User: The target is Ribonuclease P protein component 1.
Target sequence: MITPQNILRHELTGLDVRVEQAQNQYLNGISGLVVRETRHMVFVKTGTGVKKVAKKGVIFRFTLPSGKRVDVTGAVLDMAPEKRINMRIKR
Starting minibinder: MNPRVAAAMRSVANPESPENARALLREFIRLLREGIPPEVIIEQLIGNPGMSDDTLEWLIDELYRQ

A model of the two together, with the target as the first chain:
């Protein structure tokens, strides 16, 4: 079960996401379903198509299946998904 | 849109060839050294409809390694 505490060690595909803050202002407000994640990008299916969003330089807001919202700094996600999922997170 | 990034992208043929991808990277490294931020280059690359996701990922990775 994905939680705010374990989101960094979880696959992001299937989560609702919104770009809350981006250095590139044209990315602000992109929202939709995460359909793919690569080392440097998140692919978001929006009402107008799939948008490619570079992880670095943005803050993502994910909505978990529980309904909880988690803000994640994209730079923390800027690695291979399999590496991040196996990352040891200290308290 | 940065016109120097656009010119670099026009100066190299289809980047799906490894030789052409490396040539494009050399152009981008020159631009980095002249003070163009990697974010500017990357955002323009993402907007390029003719580039495969694999090539895009490779270029982004290389730009961050500089």
């Amino acid at each position: 079960m994905i939680t705010p505490q374990n989101i960094l060690r979880h696959e992001l595909t299937g989560l609702d996401v919104r770009v809350e803050q981006a250095q590139n202002q044209y990315l602000n407000g992109i929202s939709g379903l995460v359909v793919r994640e690569t080392r440097h990008m998140v692919f978001v299916k929006t009402g107008t198509g799939v948008k490619k969003v570079a992880k670095k330089g943005v803050i993502f807001r994910f909505t978990l299946p529980s309904g909880k919202r988690v803000d994640v700094t994209g730079a923390v996600l800027d690695m291979a998904p399999e590496k991040r999922i196996n990352m040891r997170i200290k308290r | 849109m940065n016109p120097r990034v656009a010119a670099a992208m026009r100066s190299v043929a289809n980047p799906e060839s490894p030789e052409n991808a490396r040539a494009l990277l050399r152009e981008f490294i020159r631009l980095l050294r002249e003070g163009i931020p990697p974010e500017v280059i990357i955002e323009q690359l993402i907007g390029n409809p003719g580039m495969s996701d694999d090539t895009l990922e490779w270029l982004i990775d290389e730009l961050y390694r500089q």

Expert: All structures and binding effects here come from computation, not measurement.

User: The first step is E57->S. Would this variant be predicted to bind better or worse than its parent, the starting design?

Expert: Far worse. E57, in binder helix 4, lies against target T38, H40 and M41 and hydrogen-bonds to T38 and the H40 backbone. Serine is probably too short to reach those partners, and the variant has no reliable docked position.

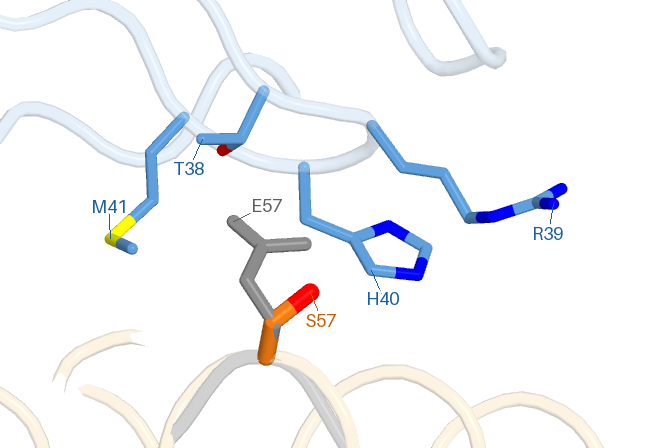
E57->S laid onto the parent's pose near target T38, R39, H40 and M41, with the old side chain gray, the new one orange and target residues blue. Dashes in these pictures mark polar contacts in a single prediction; the text goes by what most predictions agree on, which may be fewer bonds.

User: Is predicted binding stronger or weaker with I42->S?

Expert: Weaker. I42, in binder helix 3, only grazes target A54, and serine keeps no steady contact. Elsewhere, binder E43 loses its hydrogen bond to target N24, and binder I60 its contact with target M41. The isoleucine may therefore help hold its neighbors in place.

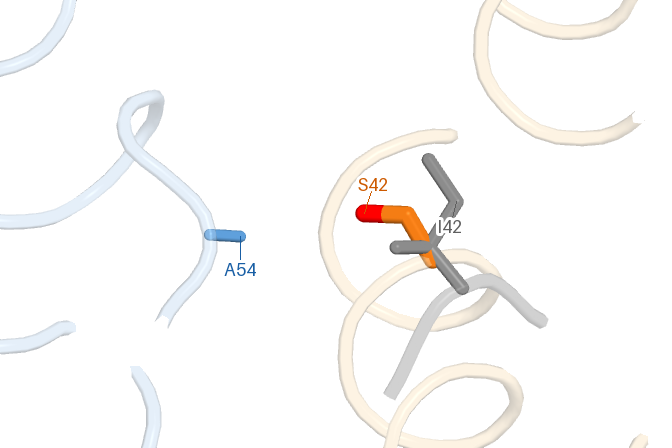
I42->S beside target A54.

User: Does E39->N cost us any predicted binding?

Expert: No, it gains binding and becomes the parent. Position 39 of binder helix 3 just brushes target Q23 with either side chain, so the contacts don't explain the gain. Removing the negative charge may play a part.

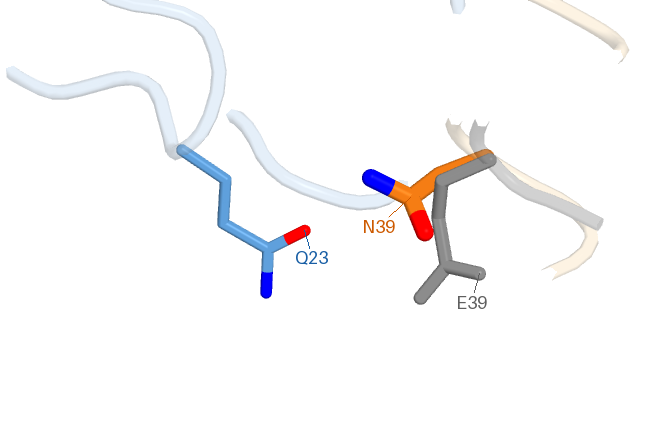
E39->N beside target Q23.

User: Is E43->H expected to bind worse than the parent?

Expert: Yes, it is worse. E43, in binder helix 3, rests against target N24 and hydrogen-bonds to it. Histidine does both and also reaches target L27, so the contacts leave the loss unexplained. Glutamate's charge or flexibility may suit the site better than a ring.

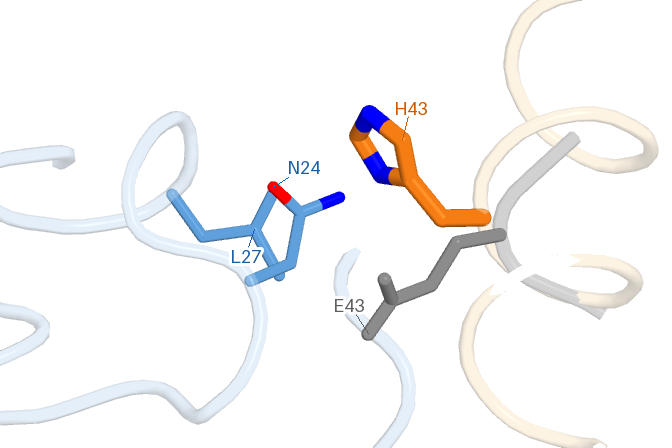
E43->H with target N24 and L27.

User: Would N39->K be predicted to bind better or worse?

Expert: Worse. Binder N39 only skims target Q23, whereas lysine lies against it and forms a hydrogen bond. That closer contact brings no benefit, perhaps because a positive charge is unwelcome on a target already rich in lysine and arginine.

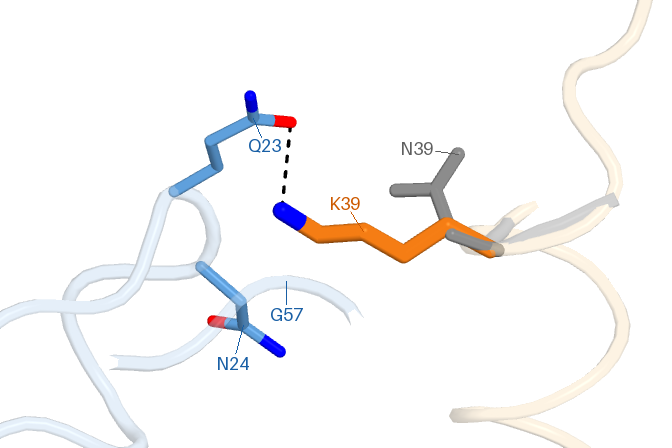
N39->K with target Q23, N24 and G57.

User: Stronger or weaker for Y64->T, according to the prediction?

Expert: Much weaker. Y64, in binder helix 4, lays its ring against target H40 and K56. With threonine, the binder cannot be placed with confidence. A small, branched side chain presumably cannot replace the broad surface that tyrosine offers a histidine ring and a lysine chain.

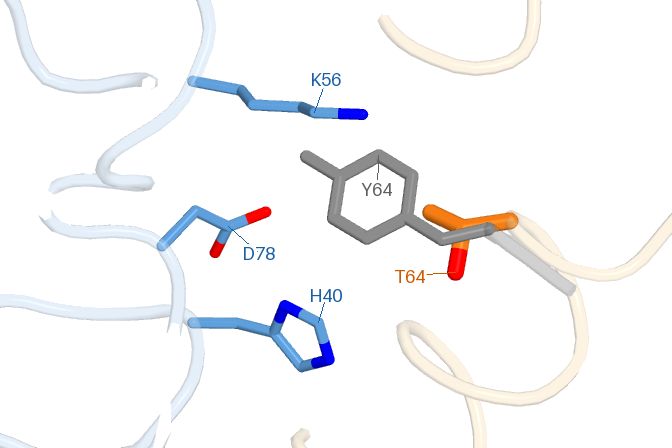
Y64->T near target H40, K56 and D78.

User: Does I46->R carry a predicted cost in binding?

Expert: Yes, a great deal is lost. I46, in binder helix 3, nestles against M41, K52 and A54 on the target's strands. Arginine leaves the docking uncertain, plausibly because it brings a long, charged group into a largely nonpolar patch beside a target lysine.

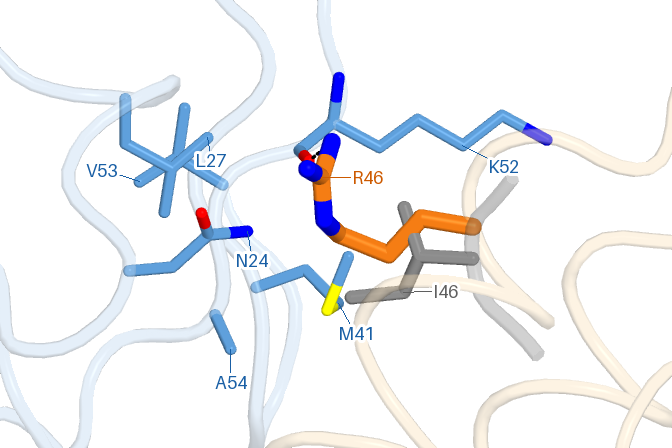
I46->R with target N24, L27, M41, K52, V53 and A54.

User: Is I46->T modelled as a worse binder than the parent?

Expert: Yes, far worse, and no dependable pose emerges. Threonine keeps isoleucine's branching but is shorter and carries a hydroxyl. It likely covers target M41, K52 and A54 poorly, so branching alone seems insufficient.

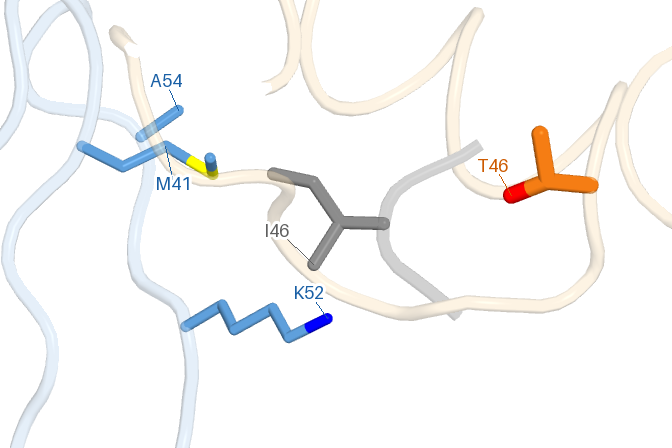
I46->T laid onto the parent's pose near target M41, K52 and A54.

User: Would E57->A be expected to bind better or worse?

Expert: Far worse, with no trustworthy binding position. Alanine suits a helix, but its methyl group cannot make glutamate's hydrogen bonds to target T38 and the H40 backbone. As with serine, lost reach is a likely factor too.

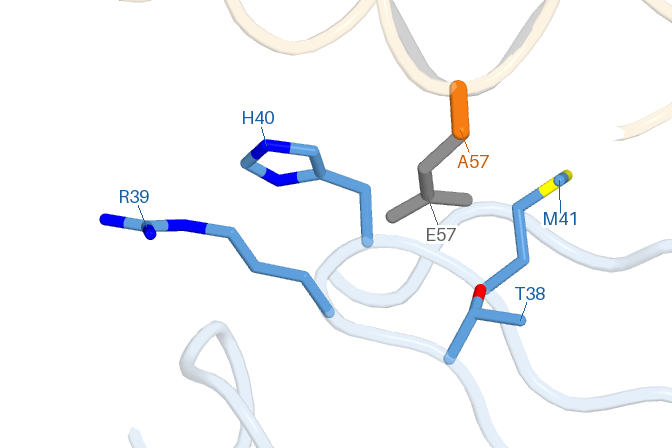
E57->A laid onto the parent's pose near target T38, R39, H40 and M41.

User: Is computed binding stronger or weaker with E57->L?

Expert: Much weaker, and the pose is again uncertain. Leucine has bulk to offer target H40 and M41, but its side chain cannot hydrogen-bond. This suggests that filling the space is not enough without glutamate's polar tip.

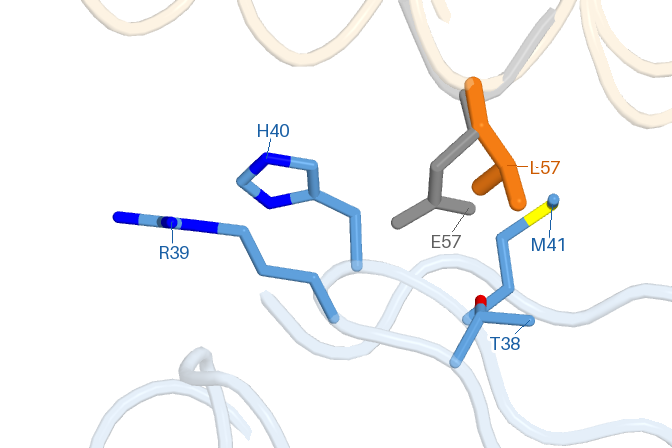
E57->L laid onto the parent's pose near target T38, R39, H40 and M41.

User: Does L56->W cost us anything in predicted binding?

Expert: Yes, the loss is large. L56, in binder helix 4, sits against target M41, which binder I46 and I60 also touch. The tryptophan variant finds no convincing placement, probably because its double ring crowds this nonpolar cluster.

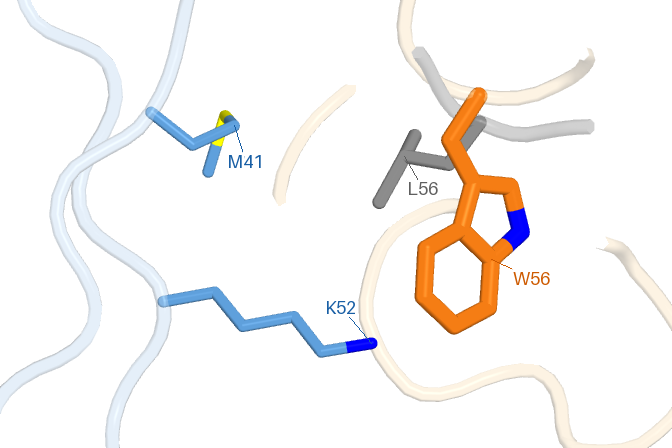
L56->W with target M41 and K52.

User: Is Y64->N predicted to be worse than the parent?

Expert: Yes, much worse, and its docking is unreliable. Asparagine can hydrogen-bond, but lacks the ring that tyrosine sets against target H40 and K56. Together with threonine, it points to a need for size or aromatic surface here.

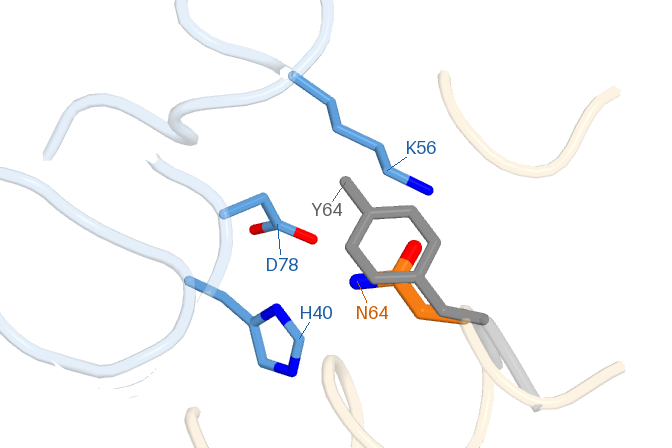
Y64->N laid onto the parent's pose near target H40, K56 and D78.

User: Would I46->K come out better or worse in predicted binding?

Expert: Far worse, with no well-defined pose. Lysine has a nonpolar stem, but it probably fits target M41 and A54 less snugly than isoleucine. Like arginine, it also brings positive charge toward target K52.

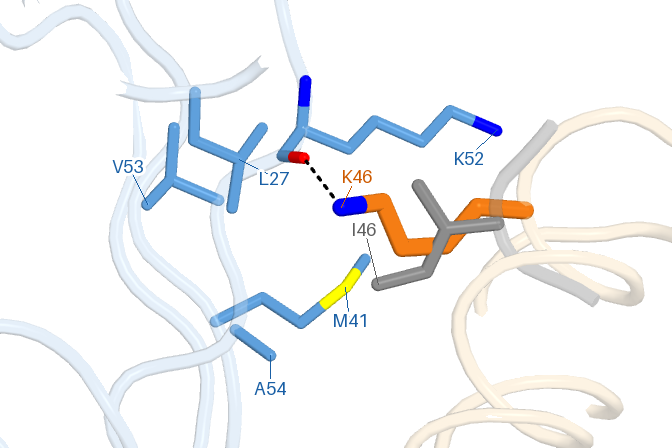
I46->K with target L27, M41, K52, V53 and A54.

User: And I46->M: is binding expected to be stronger or weaker?

Expert: Much weaker. Methionine still contacts target M41, K52 and A54 and adds target V53, so the contacts don't account for the drop. Since even this nonpolar replacement fares badly, the site appears to want isoleucine's compact, branched shape as well as its hydrophobicity.

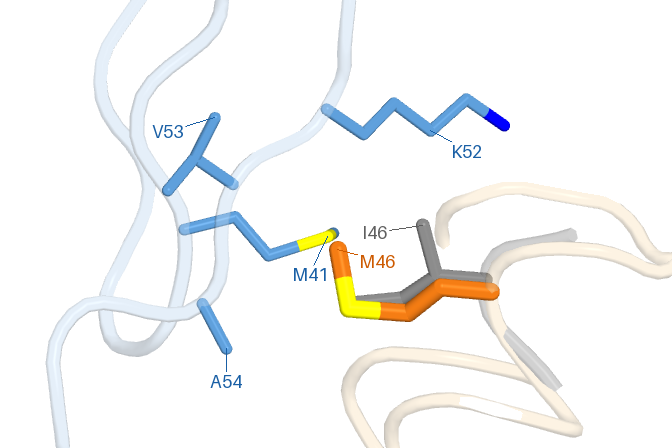
I46->M with target M41, K52, V53 and A54.

User: Is there a predicted binding cost to E57->Q?

Expert: Yes, a large one, and the binder's position becomes doubtful. Glutamine nearly matches glutamate in size and can hydrogen-bond, but it is neutral and swaps an accepting oxygen for a donor. With serine, alanine and leucine also losing, the inference is that target T38 and the H40 backbone favor a carboxylate at this reach.

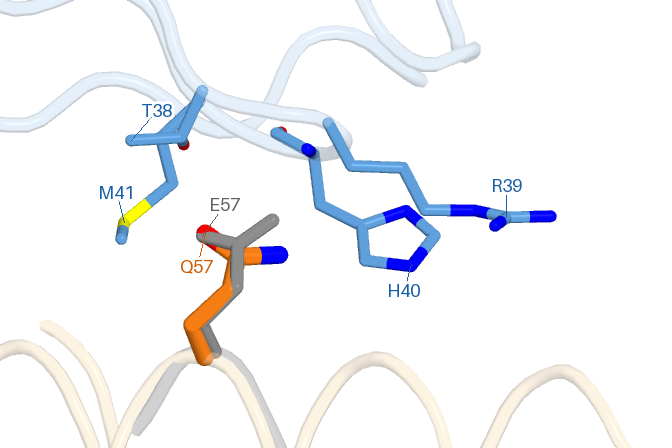
E57->Q laid onto the parent's pose near target T38, R39, H40 and M41.

User: Is D53->V predicted to bind worse than the parent?

Expert: No, it is better, and the edit is carried forward. In the parent, D53 of binder helix 4 forms salt bridges with target R36 and K52 and touches target F43. Valine gives up the salt bridges and rests against R36 and F43. Nonpolar contact with the phenyl ring and the arginine's stem may be worth more than charge pairs that compete with water.

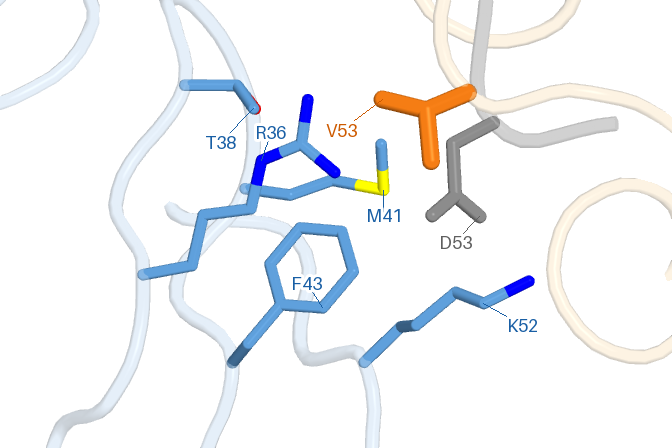
D53->V with target R36, T38, M41, F43 and K52.

User: Would N39->W be computed to bind better or worse than that parent?

Expert: Better, so it is kept. In this parent, binder N39 hydrogen-bonds to target Q23. Tryptophan trades that bond for contact with both Q23 and N24, and binder D61 gains a salt bridge with target R39. A broad, uncharged ring may cover this target loop well, though the distant salt bridge could also contribute.

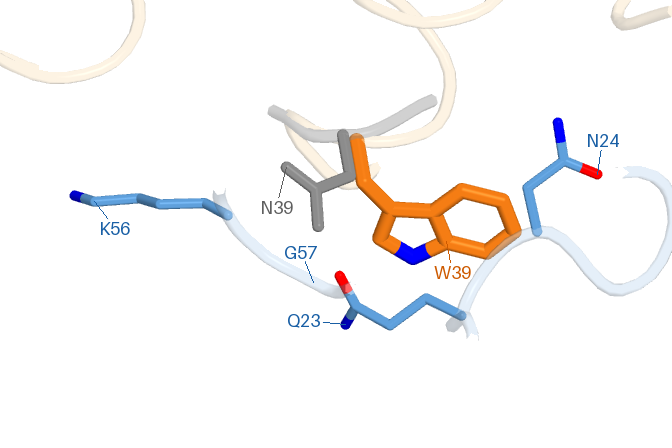
N39->W with target Q23, N24, K56 and G57.

User: Which design is best overall?

Expert: The one carrying E39->W + D53->V relative to the start, with position 39 changed by way of asparagine. It is predicted to bind far better than the starting design, and its interface is modelled with confidence.
Final sequence: MNPRVAAAMRSVANPESPENARALLREFIRLLREGIPPWVIIEQLIGNPGMSVDTLEWLIDELYRQ

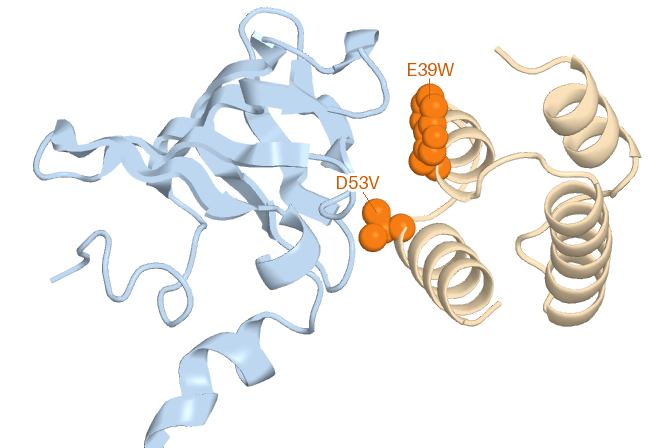
The final complex, with the target pale blue, the binder pale orange and the side chains that differ from the start as orange spheres.

User: What does this target want from a binder?

Expert: The predictions favor a closely fitted nonpolar cluster around target M41, formed by binder I46, L56 and I60. They also favor glutamate at binder 57, bonding to target T38 and the backbone of R39 and H40, and a large ring such as binder Y64 against target H40 and K56. Binder D61 adds polar links to target R39 and H40, although neither it nor I60 is tested by an edit.

Around that core, they favor a small nonpolar side chain at binder 53 against target R36 and F43, and a broad, uncharged ring at binder 39 over target Q23 and N24. Binder E43 is worth keeping beside target N24, as is binder I42 for its apparent supporting role.

They argue against charged, smaller or more flexible replacements at binder 46, tryptophan's bulk at 56, losing the carboxylate at 57, small polar residues at 42 or 64, histidine at 43 and either charge at 39. An added contact or hydrogen bond does not by itself mean stronger predicted binding.